# An antibody interface on a ParB-family partition protein

The target was a ParB/RepB/Spo0J family partition protein from Actinoplanes, possibly a single domain of it. Its site combined a largely hydrophobic helical face, strands bearing charged and aromatic side chains, and a loop presenting an arginine.

Target sequence: MSEPVEIRLDRLLFPRPVPAGCDWAVIGLWVTHQRKTSSPVDPPIVVRPEGDYYRIVDGRHRTIAGHLAGRDAIAAIVEPNDE

Starting antibody Fv: VH: DVQLQESGPSLVKPSQTLSLTCSVTGDLISRSEWSWIRKFPGNRLEYMGYVSSSGQTQYNPSLKSRISITRDTSKNQYYLDLNSVTTEDTATYYCANDPYGYWGQGTLVTVSA VL: DIVLTQSPATLSVTPGNSVSLSCRASQSVFFFLHWYQQKSHESPRLLIKFAKSLLSGIPSRFSGSGSGTDFTLSINSVETEDFGMYFCQQDIDDQLTFGGGTKLEIK

Predicted structure:
């Protein structure tokens, strides 16, 4: 089990199309939460490496909310790519 | 440094298939996302589609019935096939690396009888 | 379909002056708006991702702002190497639409 790391938001790649699977009310709650605290998001998002970037596996709502709340980075667990 | 180079014919006849190759150096195509974009006369850009690091493809819906993007990881190349071309497909075609924003030099393909 | 409208179509500027280029979306793209530069006889290159994030190696005189439907690319103290075409591009959907471009030219 990997330790969470902080990953820059501009290094995270979204699944496409972005609106698929988004619950914008949930995103709004995360924006409010992330604006009120500087703590790492909990649970951390889950990502896989993709070159110098990371593909989001889980955490689309928290990541969008981080952008909207003006954060620079987000706590993430990096999973290895499938063999 | 990542470099991309397009290659293929500069002239294609209507109704034929336009086939282009992008040769990539400086990174492995299996590690990133690779796309095709074209620039029409008059400077209009159109995103055509991409192949992901896992080999999944996504195409612009306006081209979906005619486009195929494939890759050969052993040659570090990826490819564009555009079927049933018309003169409206005349454009400069670019291959590109989406996350980093690197583009090839572009190749002009003219569709003319 | 999402339409990106860039204005002005052409912007003439004396080097050393500052400019702002507009991109407006027909519906919200939130922050999924990116800016590209294409100089004469060169390939396009990505300048800014997610409305505001400068890519590595892009001069700090470039900046981006906006969200939703209204976006601006600003160049503080334009240099001679900045002349060329500027395009915005959205990727919130699978069309990945580009704007029509703004030509930045010497006055």
């Amino acid at each position: 089990m990997s330790e969470p790391v902080e990953i820059r938001l501009d290094r995270l790649l979204f699944p496409r199309p972005v609106p698929a699977g988004c619950d914008w009310a949930v995103i709004g709650l995360w924006v409010t939460h992330q604006r009120k605290t500087s703590s790492p998001v909990d649970p951390p998002i889950v990502v896989r490496p993709e070159g110098d970037y990371y593909r989001i596996v889980d955490g689309r709502h928290r990541t969008i909310a981080g952008h909207l709340a003006g954060r620079d980075a987000i706590a993430a667990i990096v999973e290895p790519n499938d063999e | 440094d990542v470099q991309l180079q397009e290659s293929g014919p500069s002239l294609v006849k209507p109704s034929q298939t336009l086939s282009l190759t992008c040769s990539v150096t400086g990174d492995l195509i299996s590690r990133s996302e690779w796309s095709w974009i074209r620039k029409f006369p008059g400077n209009r850009l159109e995103y055509m589609g991409y192949v992901s690091s896992s080999g999944q493809t996504q195409y612009n819906p306006s081209l979906k019935s005619r486009i195929s993007i494939t890759r050969d990881t052993s040659k570090n190349q990826y490819y564009l096939d555009l079927n049933s071309v018309t003169t409206e497909d005349t454009a400069t075609y670019y291959c590109a690396n989406d996350p980093y924003g690197y583009w090839g030099q572009g190749t002009l393909v003219t569709v003319s009888a | 379909d999402i339409v990106l409208t860039q204005s002005p179509a052409t912007l003439s500027v004396t080097p050393g002056n500052s400019v702002s280029l507009s991109c407006r979306a027909s519906q919200s793209v939130f922050f999924f708006l990116h800016w590209y530069q294409q100089k004469s006889h060169e390939s396009p290159r990505l300048l800014i991702k997610f409305a505001k994030s400068l890519l590595s190696g892009i001069p700090s005189r470039f900046s981006g702002s906006g969200s939703g439907t209204d976006f601006t690319l600003s160049i503080n103290s334009v240099e001679t190497e900045d002349f060329g075409m500027y395009f915005c591009q959205q990727d919130i959907d699978d069309q990945l639409t580009f704007g029509g471009g703004t030509k930045l030219e010497i006055k």

All structures and outcomes were computed, and none was measured experimentally. Numbering runs sequentially along each chain rather than following an antibody scheme. Antibody residues are marked heavy or light, and unmarked residues belong to the target.

At the start, light Phe31 lay against Phe14, Ile64, His67 and Leu68, and light Phe50 against Asp10, Phe14 and His67. Heavy Glu33 formed salt bridges with Arg16 and Arg55 but sat near the like-charged Glu50, while light Asp91 also paired with Arg16. Each step was built on, and compared with, the best design so far.

## The strands and the helical face

The first step, heavy S32T/P99Q, was predicted to boost binding, and both mutations were kept. Heavy Ser32 had only grazed Glu50, whereas threonine packed against it and hydrogen-bonded to Glu50 and Arg55. In CDR-H3, heavy Gln99 gave up proline's backbone hydrogen bond to target Tyr53, but lay against Leu13 and Arg16 and bonded to Arg55 and the Phe14 backbone. Hydroxyl and amide groups plausibly suited this polar surface, although their contributions were not separated.

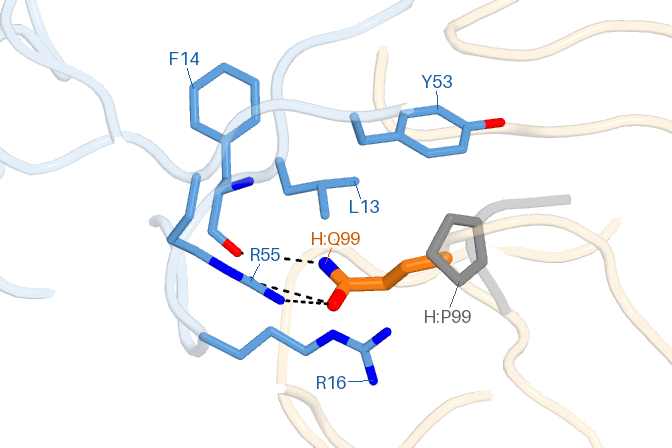
Heavy P99Q is shown with the old side chain in gray, the new one in orange, and target Leu13, Phe14, Arg16, Tyr53 and Arg55 in blue. Each close-up shows one of several predicted models, with close polar atoms joined by dashes; some don't hold up in repeat predictions, and the text doesn't count them.

Heavy T32K with light F31H/F50I/D94W was predicted to diminish binding sharply. The complex could not be modelled with confidence, so the new contacts were unknown. Both phenylalanines on the helical face and the threonine bonded to Glu50 and Arg55 had changed together, leaving the cause open.

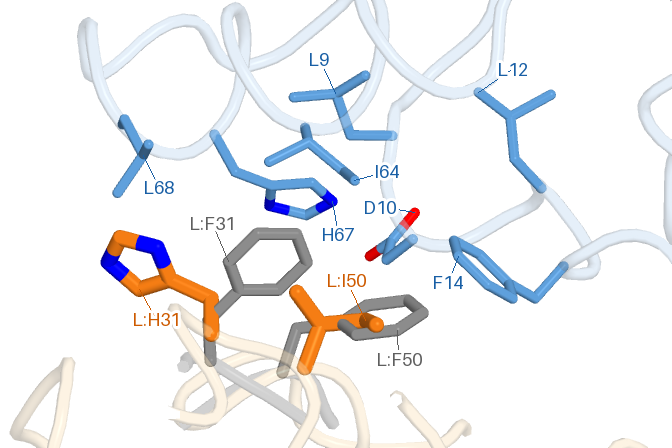
Light F50I/F31H is shown near Asp10, Phe14, Ile64, His67 and Leu68.

Pairing heavy T32V with light F50W diminished predicted binding. Valine resembles threonine in shape and still touched Glu50, but without a hydroxyl it lost the hydrogen bonds. The larger tryptophan kept Asp10 and His67 while trading Phe14 for Leu12. Either change could have been responsible.

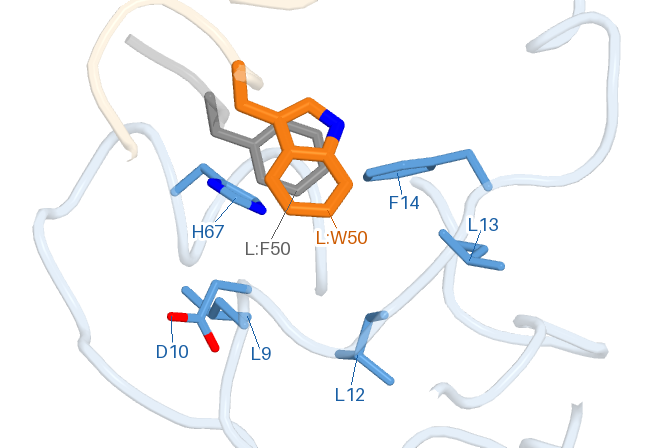
Light F50W is shown among Asp10, Leu12, Phe14 and His67.

Light F30V/D91Y left predicted binding about the same and was not kept. Valine still reached Trp24, as phenylalanine had. Light Tyr91 packed against Arg16, which the aspartate barely reached in this model, but heavy Gln99 lost its bond to Arg55. Gains and losses may have cancelled.

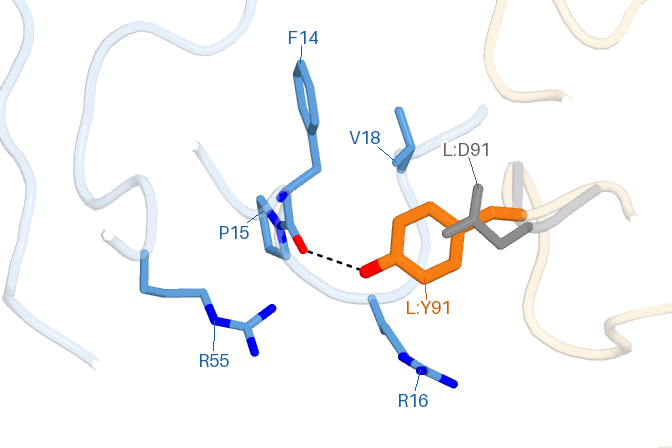
Light D91Y is shown near Phe14, Arg16, Val18 and Arg55.

Heavy T32Q together with light F50K/S53N/D94Q was predicted to diminish binding. Heavy Gln32 touched Glu50 without threonine's hydrogen bonds. Light Lys50 bonded to the Leu9 and Leu12 backbone and still met Phe14, but left Asp10 and His67. Light Asn53 stayed on Asp10, and light Gln94 settled against Pro17. The new contacts apparently did not repay those surrendered.

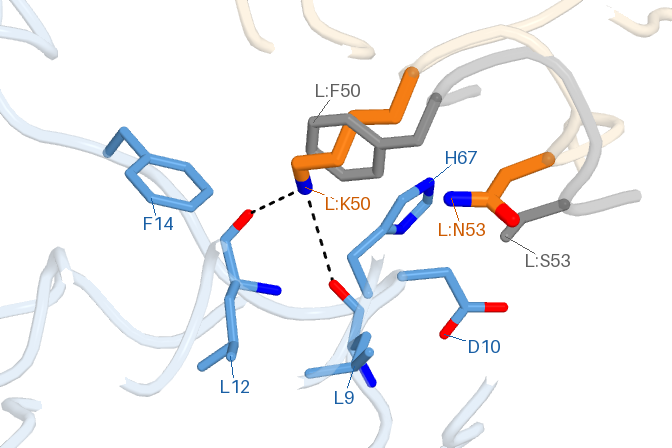
Light F50K/S53N is shown near Leu9, Asp10, Leu12, Phe14 and His67.

## CDR-H3 and the light-chain loops

On its own, heavy Y100R was predicted to boost binding, and it was carried forward. The tyrosine had packed against Leu13, Glu50 and target Tyr53 and hydrogen-bonded to Glu50. Arginine retained only the packing on Leu13 and target Tyr53, so direct contacts did not explain the gain. A positive charge near Glu50 may have helped, and later models did show a salt bridge there.

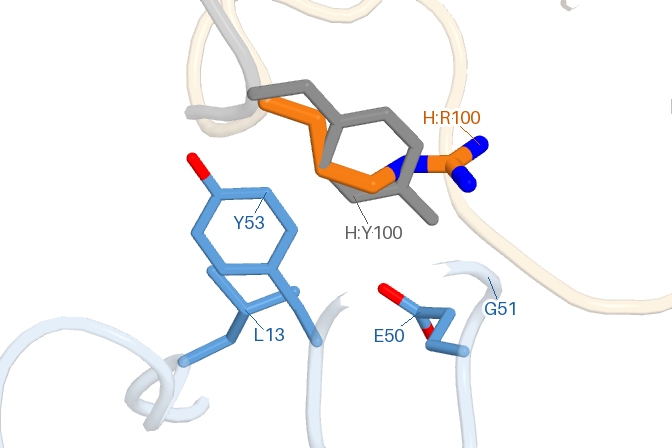
Heavy Y100R is shown beside target Leu13, Glu50, Gly51 and Tyr53.

Light D91Y, this time alone, diminished predicted binding. The aspartate now formed a salt bridge with Arg16, and tyrosine could offer only packing against Arg16 and Val18. Heavy Gln99 again lost its bond to Arg55. The mutation probably cost more than in its earlier pairing because there was now an ion pair to break.

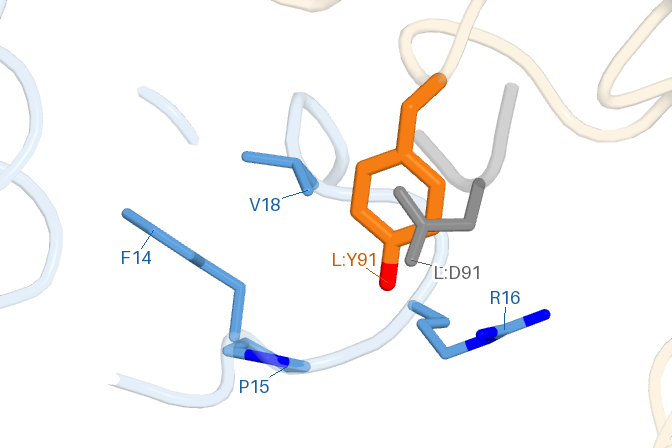
Light D91Y is shown with Phe14, Pro15, Arg16 and Val18.

With light S53Y/L55T, predicted binding was boosted, and the pair entered the best design so far. Light Tyr53 lay against Asp10, as serine had, and light Thr55 was as marginal to target Tyr53 as leucine had been. No new partner explained the gain, though the broad ring may have covered the Asp10 surface more fully.

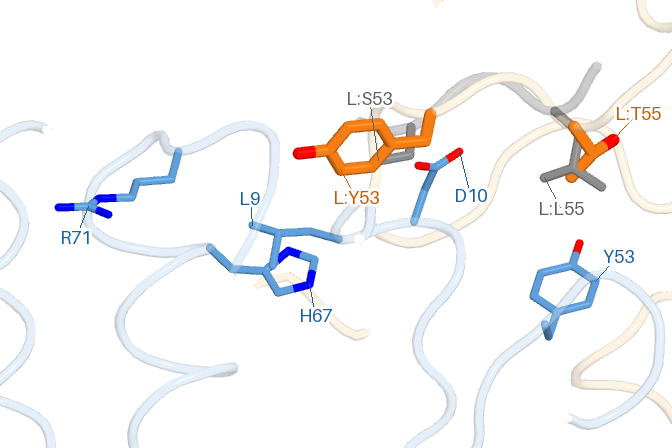
Light S53Y/L55T is shown near target Asp10, Tyr53, His67 and Arg71.

Light F32W/L96F made no appreciable difference to predicted binding and was set aside. Tryptophan added Ile64 to the existing contacts with Phe14 and Val18, and light Phe96 packed against Arg16, which leucine had only brushed. The larger rings seemed to be tolerated without being rewarded.

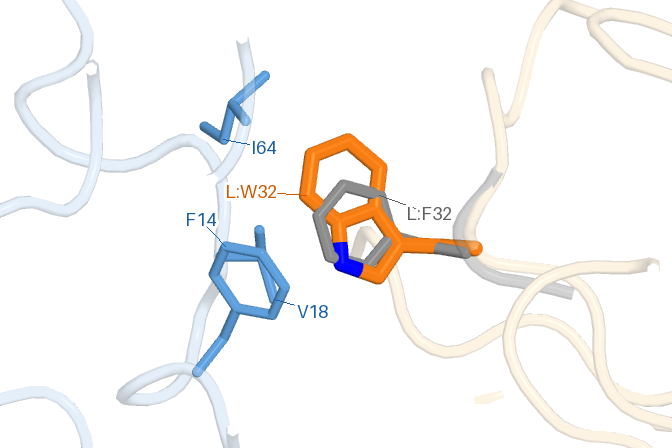
Light F32W is shown against Phe14, Val18 and Ile64.

## Around Asp10, Arg55 and His67

The single mutation light Y53K was predicted to diminish binding greatly. Lysine might have paired with Asp10, but it left that residue and lay against His67. Light Phe31 also lost Phe14, and heavy Thr32 lost its bond to Arg55. A flexible cation was apparently a poor substitute for a ring that helped seat the interface.

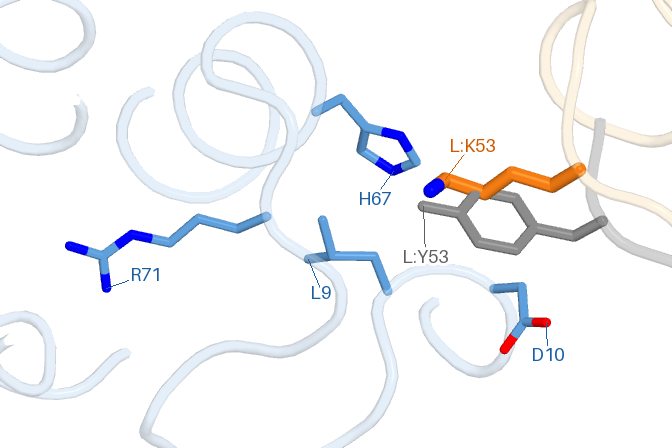
Light Y53K is shown among Leu9, Asp10, His67 and Arg71.

Combining heavy Y50N with light Y53T diminished predicted binding by a wide margin. Heavy position 50 only skimmed Arg16 before and after. Light Thr53 still touched Asp10, but light Phe50 lost that contact and light Phe31 slipped off Phe14. This fitted a supporting role for light Tyr53, although the heavy mutation could have contributed.

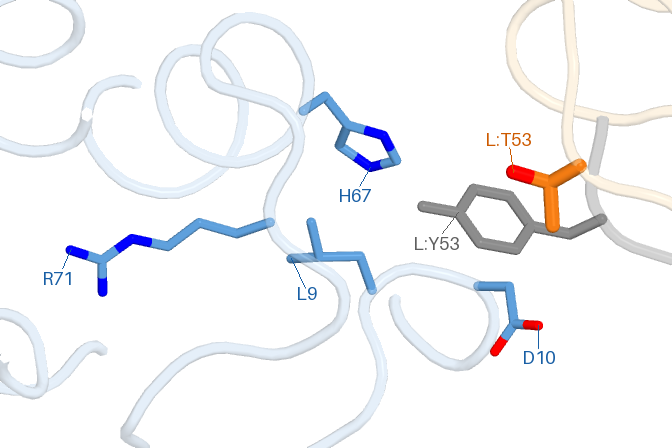
Light Y53T is shown near Leu9, Asp10, His67 and Arg71.

For heavy E33D, predicted binding was essentially unchanged, so glutamate stayed. By now it barely reached Arg16 and Arg55, and the shorter aspartate only grazed Arg55. Shortening a loosely engaged acid seemed to matter little.

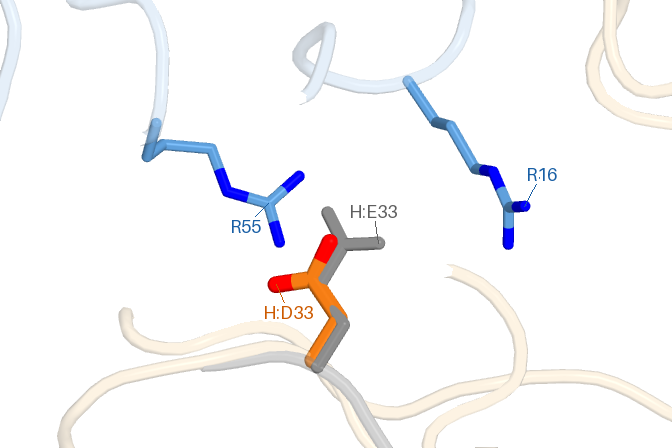
Heavy E33D is shown beside Arg16 and Arg55.

Heavy S53L with light D91E was predicted to boost binding, and both were adopted. Heavy Leu53 just reached Arg55, where serine had made no lasting contact. Light Glu91 preserved the salt bridge to Arg16, and nearby light Asp93 gained hydrogen bonds to the backbone of Val18 and Ala20. The longer acid may have let CDR-L3 settle differently, but it was not tested alone.

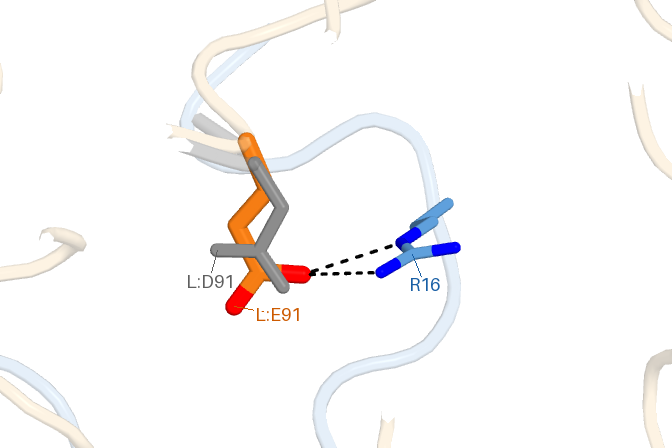
Light D91E is shown with Arg16.

Light F31N had little effect on predicted binding and was not retained. Asparagine gave up Phe14, Ile64 and Leu68 but stayed against His67 and hydrogen-bonded to it. Light Phe30 picked up Leu68, and light Phe32 picked up His67. The new bond and the neighboring rings may together have compensated for the missing phenylalanine.

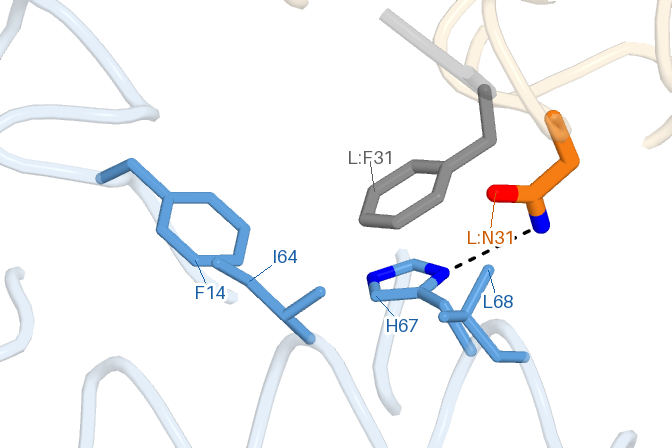
Light F31N is shown facing Phe14, Ile64, His67 and Leu68.

## The Arg16 loop and its flanks

Heavy E33D/S52I/Q58Y with light D94E boosted predicted binding and became the best design so far. Heavy Ile52 and heavy Tyr58 packed against Arg16 and Pro17 respectively, from positions that had lacked stable contacts. Light Glu94 also closed on Pro17, although light Asp93 lost its backbone hydrogen bonds. Heavy Asp33 kept the salt bridge that glutamate was by then making with Arg55. Since that mutation had been neutral alone, the added cover over the loop was the likelier source of the gain.

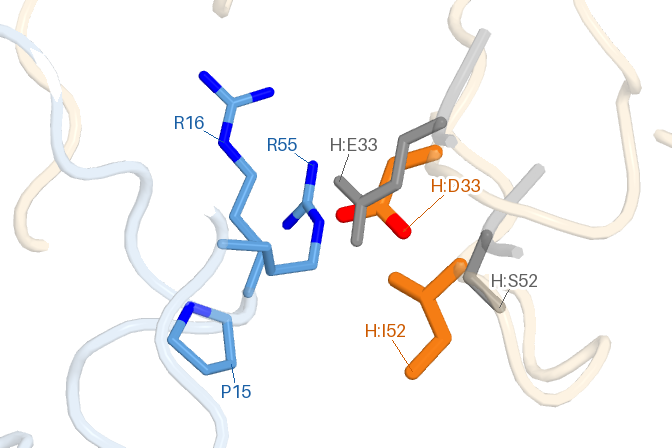
Heavy E33D/S52I is shown near Pro15, Arg16 and Arg55.

Heavy D98A with light F50P was predicted to diminish binding. Alanine removed a salt bridge to Arg16 and made no lasting contact of its own. Proline stayed against Asp10 and His67 but missed Phe14. The loss of the ion pair, the aromatic contact or both could explain the result.

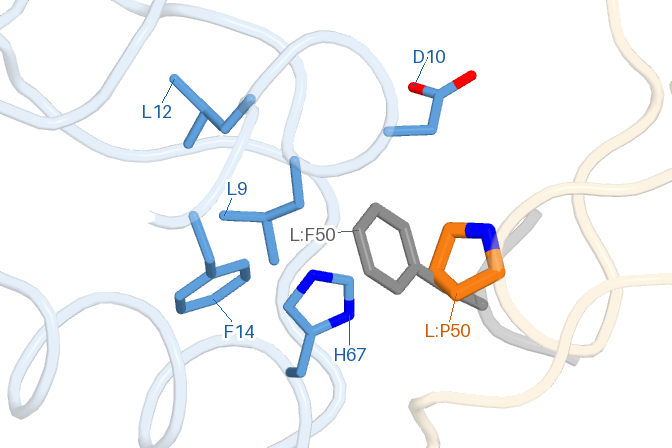
Light F50P is shown near Asp10, Leu12, Phe14 and His67.

Predicted binding was strongly diminished by heavy R31L/Y50L/R100L with light E94M. Heavy Leu31 lost arginine's salt bridge to Glu83 and its bond to the Asp82 backbone. Heavy Leu100 kept its packing but could not form the salt bridge to Glu50. Heavy Leu50 drew away from Arg16, while light Met94 touched both Arg16 and Pro17. Nonpolar side chains probably served the acidic patches poorly, though no single mutation could be blamed.

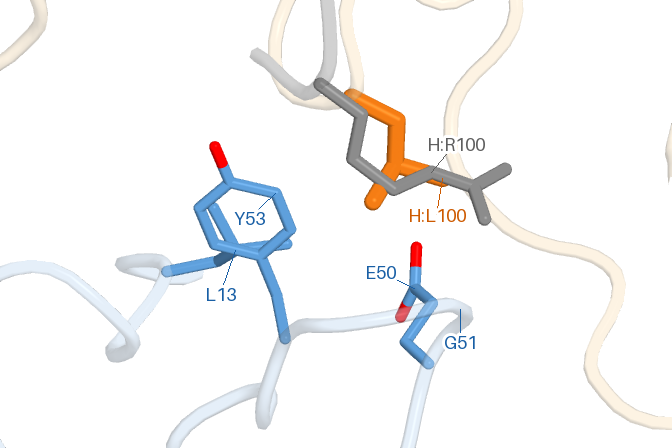
Heavy R100L is shown beside target Leu13, Glu50, Gly51 and Tyr53.

Light F31L/D93V was predicted to diminish binding severely. Leucine kept only His67 among phenylalanine's partners, and light position 93 remained at the fringe of Pro19. Reduced packing alone was an incomplete explanation, because asparagine had been tolerated at light position 31. Leucine's inability to hydrogen-bond to His67, or an effect of valine on CDR-L3, may have made the difference.

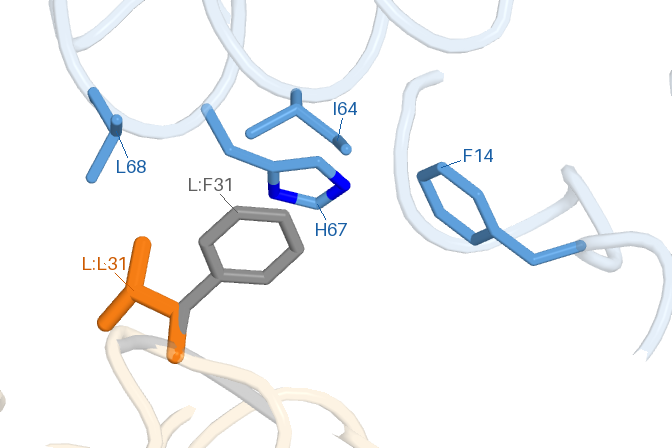
Light F31L is shown facing Phe14, Ile64, His67 and Leu68.

## The assembled interface

The best design overall carried heavy S32T/E33D/S52I/S53L/Q58Y/P99Q/Y100R and light S53Y/L55T/D91E/D94E. Its interface was modelled with confidence, and it was predicted to bind far more strongly than the starting antibody.

Final Fv: VH: DVQLQESGPSLVKPSQTLSLTCSVTGDLISRTDWSWIRKFPGNRLEYMGYVILSGQTYYNPSLKSRISITRDTSKNQYYLDLNSVTTEDTATYYCANDQRGYWGQGTLVTVSA VL: DIVLTQSPATLSVTPGNSVSLSCRASQSVFFFLHWYQQKSHESPRLLIKFAKYLTSGIPSRFSGSGSGTDFTLSINSVETEDFGMYFCQQEIDEQLTFGGGTKLEIK

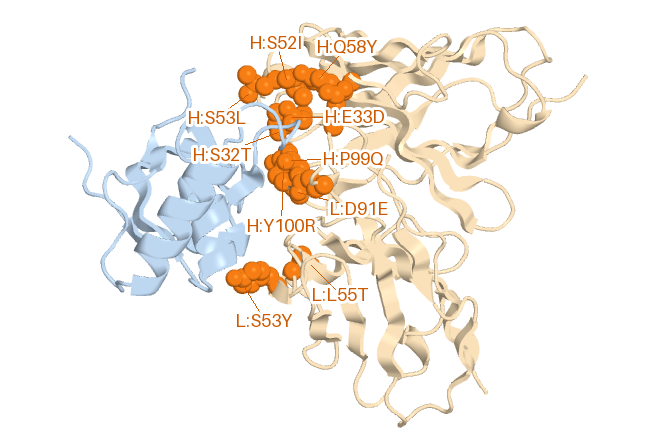
The whole final complex is shown with the target in pale blue, the antibody in pale orange, and side chains that differ from the start as orange spheres.

## What the target wants from a binder

The predictions favored surrounding Arg16 with acids at light 91 and heavy 98, and covering it and Pro17 with bulky side chains such as heavy Tyr50, Ile52 and Tyr58. Along the strands they favored polar partners: heavy Thr32 for Glu50 and Arg55, heavy Gln99 for Arg55 and the Phe14 backbone, and either acid at heavy 33. Heavy Arg100 and heavy Arg31 complemented Glu50 and Glu83.

Over Asp10, Phe14 and the helical face, the predictions favored aromatic rings, notably light Tyr53 and Phe50, although the latter was never changed alone. Light 31 accepted phenylalanine or a hydrogen-bonding asparagine, and extra bulk at light 32 and 96 brought no gain.

The changes to avoid on this evidence were lysine at light 53 and tyrosine in place of an engaged acid at light 91. Less certainly, since they came with other mutations, the predictions also disfavored replacing heavy Thr32, placing leucine at light 31, and exchanging salt-bridging residues for nonpolar ones.